The starting design is a 115-residue nanobody set against the copper chaperone PCu(A)C from Betaproteobacteria. All structures and outcomes here are computed, so every effect on binding is a prediction.

Target sequence: MNLGSVACALLLGAAASAWAGSGDVLANNPWLRESVPGQDTASLQMNLTSIRPARLVAVSSPLSAAVKIQRLYPERGKVKAREVDSLRLPKRYTVVFGDKDFALMLVGLKKQLNAGDRVPVSLTVEFSDKRTLKLDIEAEVKPLDLSYKHYRGREVQDHR

Starting nanobody: QVQLVESGGGLVQAGGSLRLSCAASGFTSIINFHAWYRQAPGKEREWVAAISSDSSSKKYADSVKGRFTISRDNAKNTVYLQMNSLKPEDTAVYYCYVNNLGAYWGQGTQVTVSA

Predicted structure:
């Protein structure tokens, strides 16, 4: 049974209650933006940390045809994306998806993502000893900020 | 790095036409999902039209269907909104939206349709 983000707890002196192996990988704050009609892709935002050297080797969701793992890098003043088969998770280093370095792209969305939805996502992590962990998480769908107002009017300071 | 620039807004009489452009830069090899939104004074920003990342599907809000056409020119990394048979209720600031690695909005271009 693999649940989403798992906190590592070590209880010494009580072997029956000792927590081991269940908190090796933490997926923190997984979320997606609400989609618009006809939108076929979505970027999964997430922080992923492994306490042991590992690789993210697969990502999937029932709400998309595929999930692409991408590295982002600048090239001649532009952002270039390269799909990779797997991504290193260095020991105790948080990998941030949905920022300037890495992306998880759901492609072929099967339905519109509505604010408040919970989207199932499965991560497969391979450790250096070749054992794998399947981590099932739910991403929260957050509303688009459609109410953004950029106030450009001057504040009234007319009393002088 | 990522920059969206709308153009083509202006003042037009009812029944007229305008073509809006949204030029995207800062991407090198990207199939982008694009949409147009609009916001009239005192109203919430509303979706107008969208084109899928592979251009195989185009969608329109009911209020503009049959009058507006979304298209793209991938060589120029530019998306267009052809607006025909304009009505005063189409008056709004029109925003380009791109969803790929993140969500990006343009600064908006004003469209004003006079009676």
């Amino acid at each position: 049974m693999n649940l989403g983000s798992v906190a590592c707890a070590l209880l010494l002196g009580a072997a029956a209650s000792a927590w081991a192996g269940s908190g090796d990988v933490l997926a923190n704050n997984p979320w997606l933006r609400e989609s618009v009609p006809g939108q076929d892709t979505a970027s999964l935002q997430m922080n992923l940390t492994s306490i042991r050297p590992a690789r993210l080797v697969a990502v999937s969701s029932p709400l998309s045809a595929a999930v692409k793992i991408q590295r982002l890098y600048p090239e001649r003043g532009k952002v270039k994306a390269r799909e990779v088969d797997s991504l290193r998770l260095p020991k105790r280093y948080t990998v941030v998806f949905g920022d300037k370095d890495f992306a998880l792209m759901l492609v072929g969305l099967k339905k519109q993502l509505n604010a408040g939805d919970r989207v199932p996502v499965s991560l497969t992590v391979e450790f250096s000893d070749k054992r794998t962990l399947k981590l099932d998480i739910e991403a929260e769908v957050k509303p688009l900020d459609l109410s953004y107002k950029h106030y450009r009017g001057r504040e009234v300071q007319d009393h002088r | 790095q990522v920059q969206l620039v709308e153009s083509g807004g202006g003042l037009v009489q009812a029944g007229g036409s305008l073509r809006l452009s949204c030029a995207a830069s800062g991407f090198t090899s990207i199939i982008n999902f694009h949409a147009w939104y609009r916001q009239a004074p005192g109203k919430e920003r509303e979706w107008v039209a969208a084109i899928s990342s592979d251009s195989s599907s185009k969608k329109y809000a009911d209020s503009v269907k049959g009058r507006f056409t979304i298209s793209r020119d991938n060589a120029k990394n530019t998306v267009y909104l052809q607006m025909n048979s304009l009505k005063p209720e189409d008056t709004a600031v029109y925003y380009c939206y791109v969803n790929n690695l993140g969500a990006y909005w343009g600064q908006g271009t004003q469209v004003t349709v006079s009676a």

Numbering runs sequentially along each chain rather than following an antibody scheme. The binder's F33, Y37, W47 and CDR2 gather around the target's V36–D40 loop. In CDR1, T28 forms a backbone hydrogen bond with target V79. In CDR3, Y97, N99, L101 and A103 meet target L144, Q39, L72 and R33, respectively. All mutations are in the binder.

## Variant 1

What does S52->R + N100->L, in CDR2 and CDR3, do to the starting design?

Result: The pair is predicted to be advantageous and becomes the running best. S52 only grazed target D40, whereas the long, positive arginine forms a salt bridge with it. Position 100 gives up faint contacts with target S43 and M105, and the pose shifts. The bridge is a plausible cause, though neither mutation is tested alone.

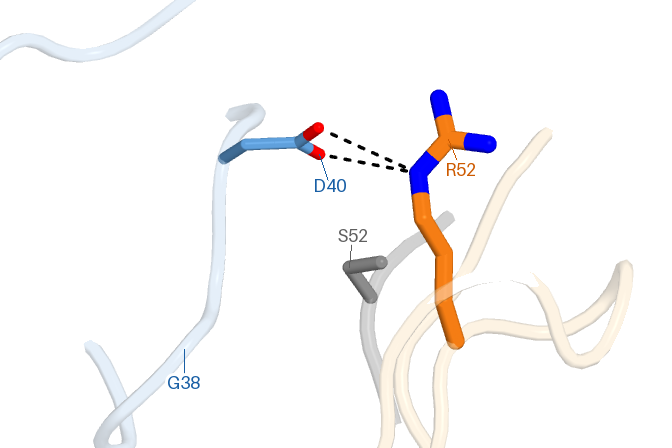
S52->R beside target G38 and D40, with the old side chain gray, the new one orange and target residues blue. Throughout, dashed lines are the polar contacts of just the one model drawn; the discussion ignores those that don't recur across predictions.

## Variant 2

How does Y104->R in CDR3 compare with the running best?

Result: It is predicted to be severely damaging, leaving no reliable pose. Y104 had no lasting hold on the target, so lost contacts cannot explain this.

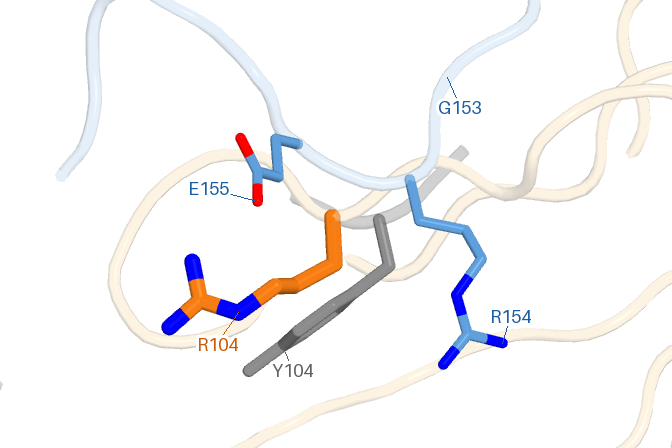
Y104->R with target G153, R154 and E155.

## Variant 3

What follows from L101->P in CDR3?

Result: The modelled interface deteriorates sharply, and the binder cannot be placed with confidence. L101 rested against target L72 and made a backbone hydrogen bond to target R33. Proline is shorter and restricts the backbone, so it probably disturbs both.

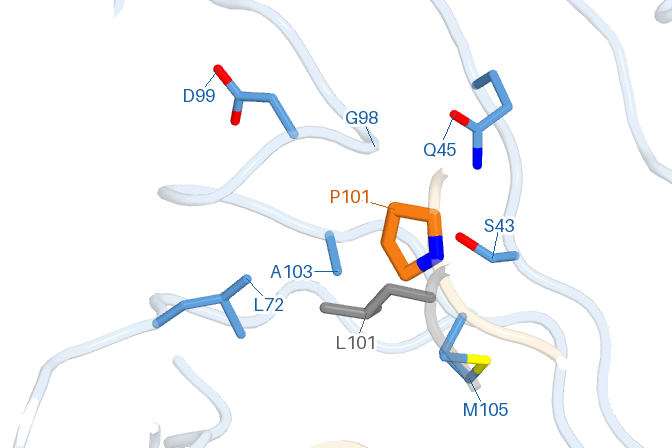
L101->P near target L72, D99 and M105.

## Variant 4

How does S29->R + F33->E + G102->S, spanning CDR1 and CDR3, fare?

Result: The combination is expected to hurt badly, and no dependable pose emerges. S29 and G102 touched the target lightly, while F33 lay against target Q39 and D40. Replacing that ring with a negative charge beside D40 is a reasonable suspect, but any of the three could contribute.

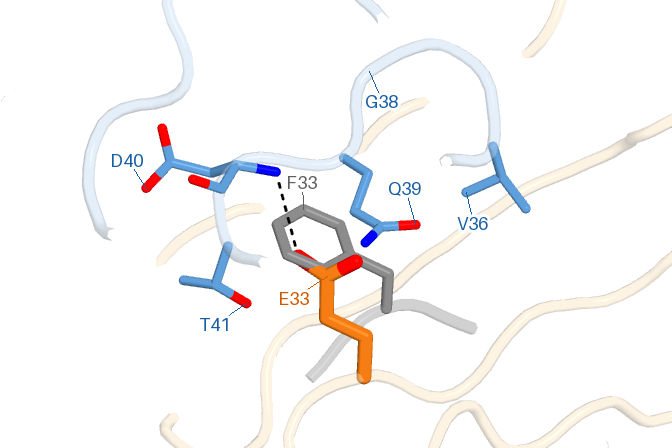
F33->E at the target's V36–T41 loop.

## Variant 5

What is the effect of I30->F in CDR1?

Result: It is predicted to impair binding greatly, with no trustworthy pose. I30 fitted against target V79, K80 and A81. Phenylalanine is also hydrophobic, but its rigid ring may be the wrong shape for this strand.

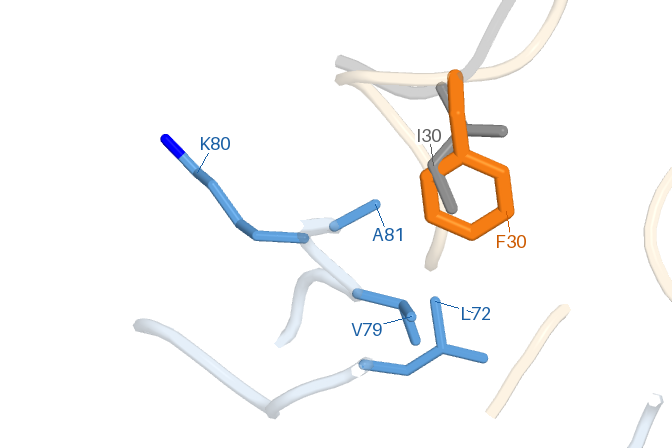
I30->F with target L72, V79, K80 and A81.

## Variant 6

What happens with T28->E in CDR1?

Result: The modelled interface deteriorates. Glutamate turns a light touch into a salt bridge with target K78, but the pose moves and binder A103 leaves target R33. The new charge pair apparently does not repay that rearrangement.

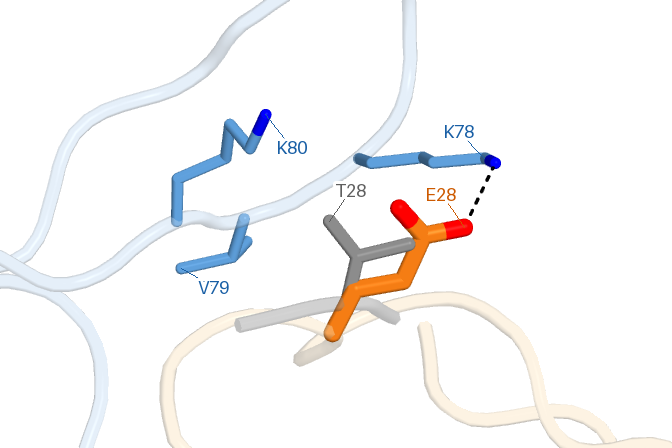
T28->E beside target K78, V79 and K80.

## Variant 7

How does N99->Y in CDR3 perform?

Result: This mutation is predicted to be damaging. N99 hydrogen-bonded to target Q39. Tyrosine instead presses on target R33, Q39 and A42 and bonds to the backbone of S43. The pose shifts, suggesting that the ring's bulk costs more than its contacts return.

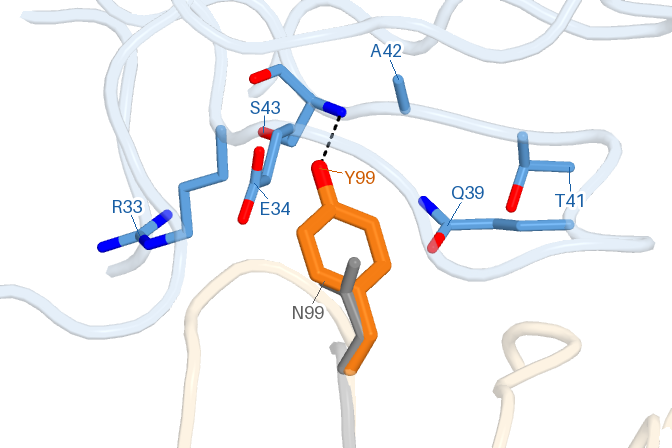
N99->Y among target R33, Q39, A42 and S43.

## Variant 8

What does S57->T + N99->T + Y104->R, in CDR2 and CDR3, do?

Result: The trio is predicted to improve binding and becomes the running best. Position 57 still brushes target G38, R104 makes no stable contact, and T99 gives up the bond to target Q39. In the shifted pose, R52 loses packing against target D40, but L100 settles on target T41, A42 and M105. That hydrophobic seating may explain the gain.

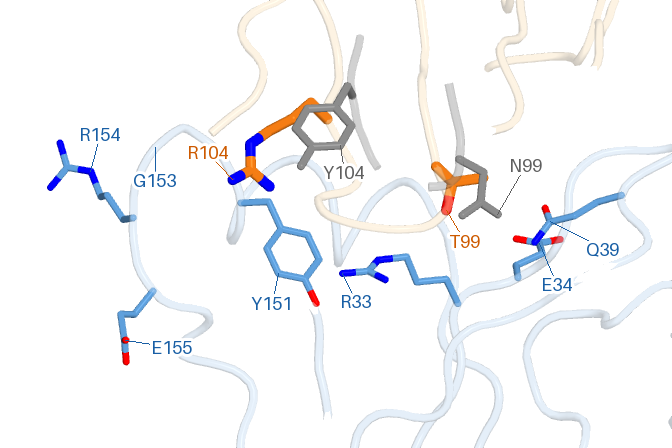
N99->T and Y104->R with target residues including R33, Q39, Y151 and R154.

## Variant 9

What comes of I30->V + K59->L in CDR1 and CDR2?

Result: A large deterioration of the modelled interface follows, and the pose becomes uncertain. I30 lay on target V79 and A81, and K59 on target P37 and G38. Both replacements are shorter and may fall short of those surfaces, but their effects cannot be separated.

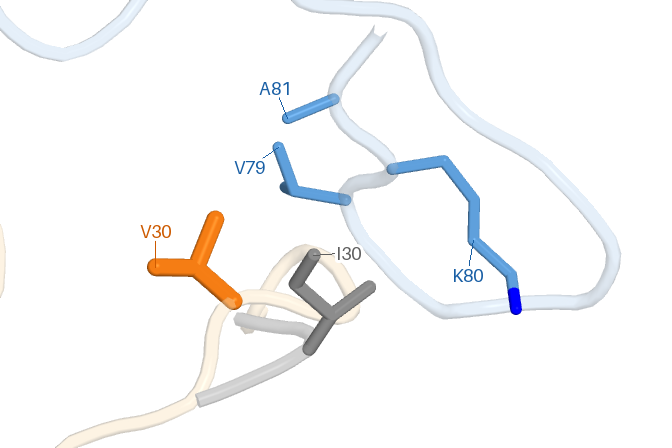
I30->V, overlaid on the earlier design's pose, with target V79, K80 and A81.

## Variant 10

What does the reversion R104->Y in CDR3 do?

Result: It is expected to help, and this variant becomes the running best. Neither side chain holds the target steadily. Elsewhere, binder F33, A50 and T57 gain packing on target T41, V36 and G38, respectively, while L101 leaves target M105. Tyrosine wins here as in variant 2, perhaps by supporting the shape of CDR3.

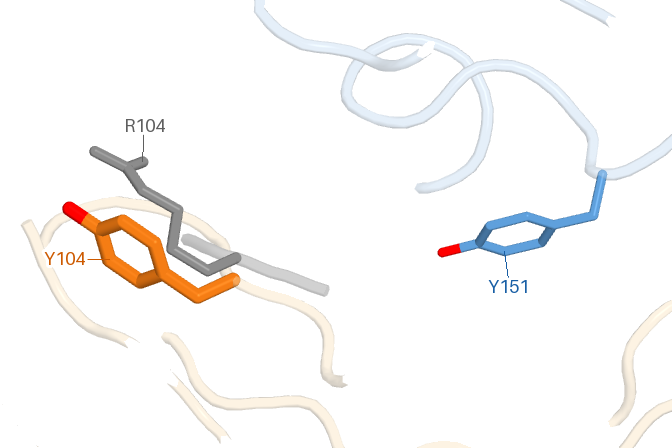
R104->Y near target Y151.

## Variant 11

How does R52->F + Y97->F, in CDR2 and CDR3, compare?

Result: Predicted binding is heavily impaired, and no convincing pose remains. Phenylalanine cannot replace the salt bridge from R52 to target D40. Y97, which rested on target V36 and L144, keeps a ring but loses its hydroxyl. The lost charge seems the likelier cause, though it is not isolated.

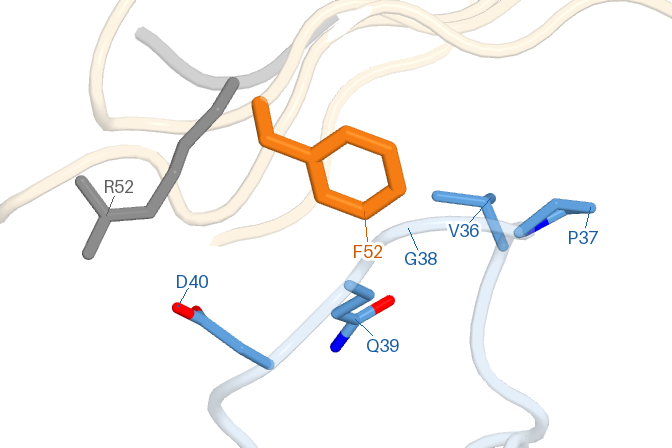
R52->F, overlaid on the earlier design's pose, at target V36–D40.

## Variant 12

What follows from H34->S + K58->A in CDR1 and CDR2?

Result: The pair is predicted to be highly damaging. Neither position contacts the target consistently, before or after. Yet the pose shifts and, despite some new contacts, the packing that F33, A50 and T57 gained in variant 10 disappears. One or both original residues may brace the binding loops.

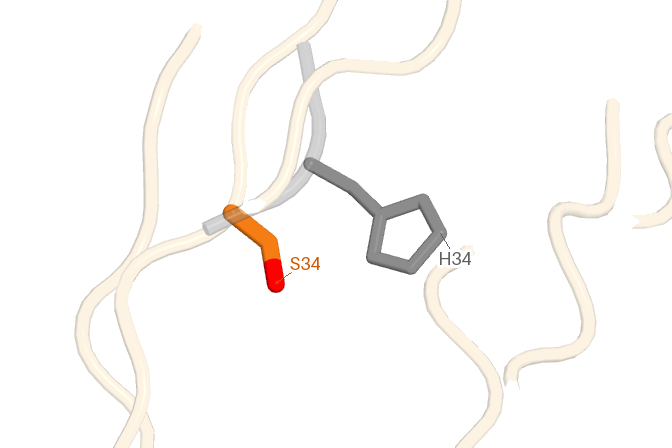
H34->S, with no target residue close enough to draw.

## Variant 13

What is the effect of T28->Q in CDR1?

Result: It is predicted to be tolerated, and the running best stands. The hydrogen bond with target V79 survives, as makes sense for a bond between backbones.

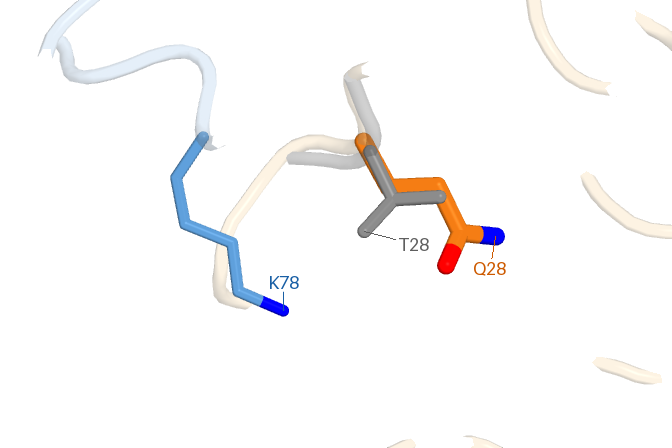
T28->Q beside target K78.

## Variant 14

How does G102->L in CDR3 fare?

Result: The modelled interface deteriorates markedly. The glycine backbone bonded to target D99, whereas leucine merely skims target R33, Q45 and G98. The binder shifts, and L100 loses its seat on target T41, A42 and M105. This spot probably needs glycine's small size or flexibility.

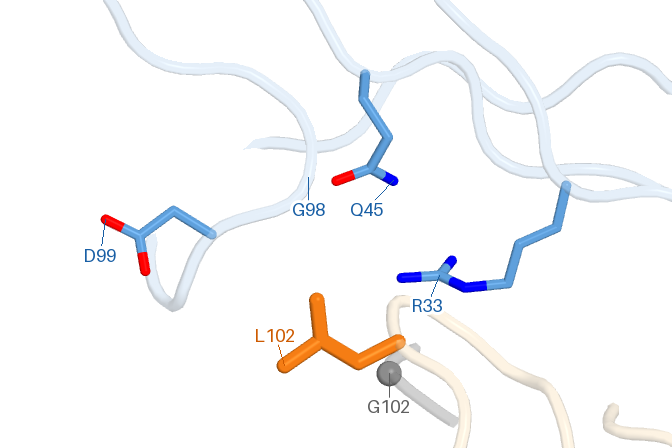
G102->L with target R33, Q45, G98 and D99.

## Variant 15

What happens with F33->Y in CDR1?

Result: Predicted binding is about the same, so the mutation is not kept. The ring stays on target Q39, and tyrosine adds hydrogen bonds to target D40 and T41. These may only offset the cost of taking polar groups out of water.

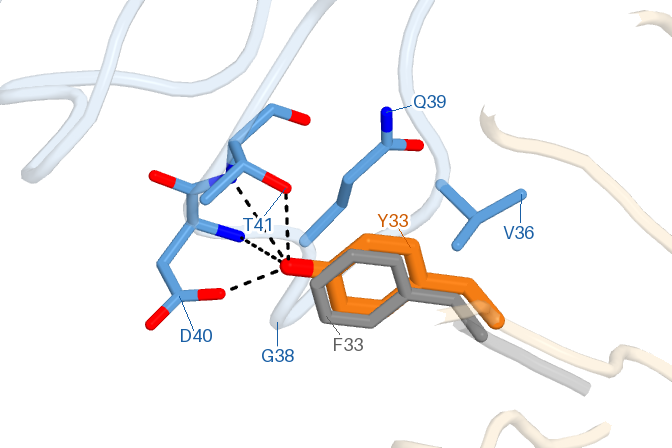
F33->Y with target V36, G38, Q39, D40 and T41.

## Variant 16

What does F27->Y + L100->V, in CDR1 and CDR3, do?

Result: The pair is expected neither to help nor to hurt, and the running best stays. As the pose shifts, position 27 exchanges packing on target P74, G77 and K78 for a backbone bond with V79. V100 still covers target A42 and M105, touching S43 instead of T41, so a smaller hydrophobic residue seems workable in this pairing.

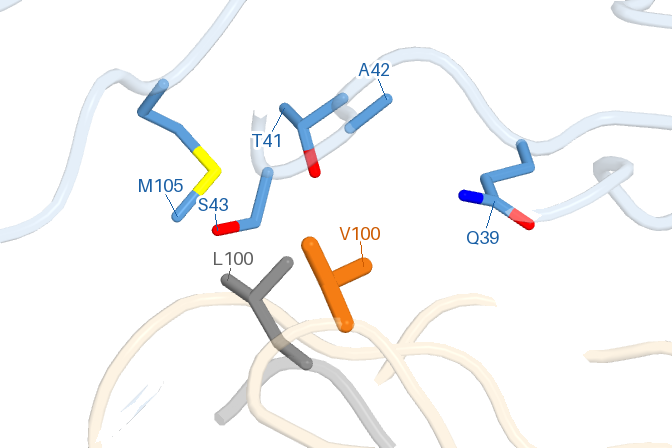
L100->V near target T41, A42, S43 and M105.

## Variant 17

How does G26->T + K59->H, in CDR1 and CDR2, perform?

Result: It is predicted to impair binding. Position 26 still only grazes target G77. H59 keeps target G38 but loses P37, and in the altered pose binder A50 and T57 also come off that loop. As in variant 9, lysine's reach may matter, though again a second mutation is present.

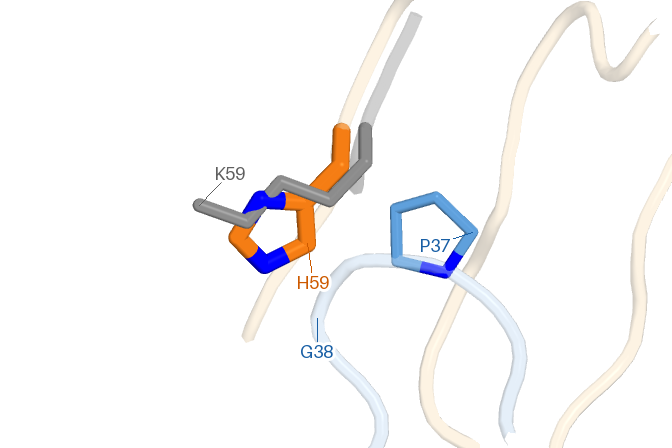
K59->H beside target P37 and G38.

## Variant 18

What comes of T99->D in CDR3?

Result: The change is expected to hurt and is dropped. T99 lightly touched target R33 and Q39, whereas aspartate forms a salt bridge with R33 and a hydrogen bond with Q39. However, the pose shifts and L100 comes off target T41, A42 and M105, a loss that plausibly outweighs the polar gains.

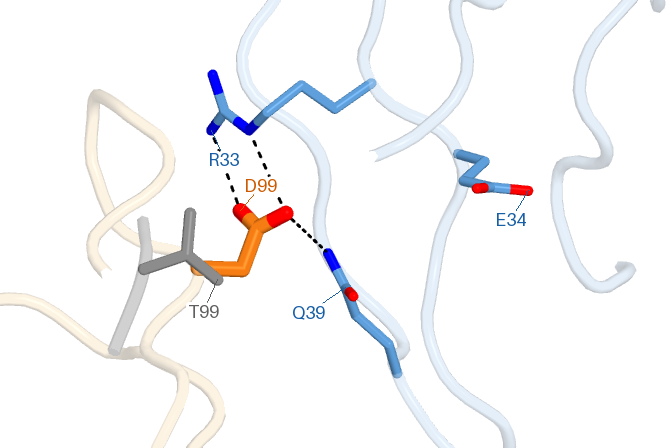
T99->D with target R33, E34 and Q39.

## The final design

The overall best is variant 10, carrying S52->R + S57->T + N99->T + N100->L. Its modelled interface is confident and is predicted to be far better than the starting one.

Final sequence: QVQLVESGGGLVQAGGSLRLSCAASGFTSIINFHAWYRQAPGKEREWVAAIRSDSSTKKYADSVKGRFTISRDNAKNTVYLQMNSLKPEDTAVYYCYVTLLGAYWGQGTQVTVSA

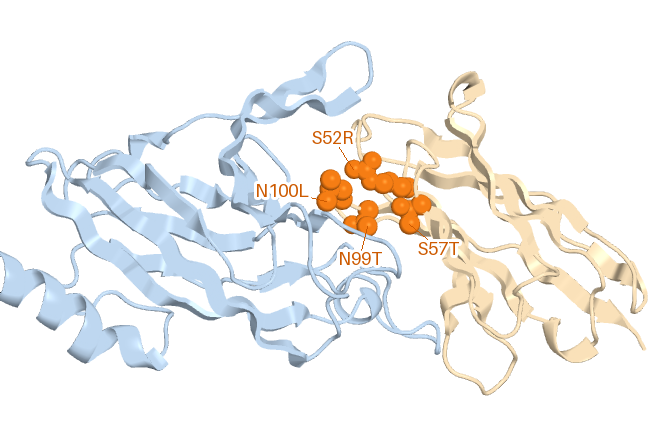
The final complex, with the target pale blue, the binder pale orange and side chains that differ from the start as orange spheres.

The predictions favor a binder that wraps the target's V36–T41 stretch: an aromatic ring at binder position 33, positive R52 opposite target D40, long K59 along target P37 and G38, and Y37 and Y97 over target V36 and L144. In CDR3, they favor small, neutral T99, hydrophobic leucine or possibly valine at 100 against target A42 and M105, L101 on target L72, and glycine at 102. CDR1 holds target V79 through its backbone, with threonine or glutamine at 28, while position 30 does best as isoleucine.

The models argue against proline at binder position 101, bulk at 99, 102 or 30, and acidic residues at 28 or 99, even when these form salt bridges. They also favor keeping Y104 and the H34 and K58 pair, although none of these steadily touches the target.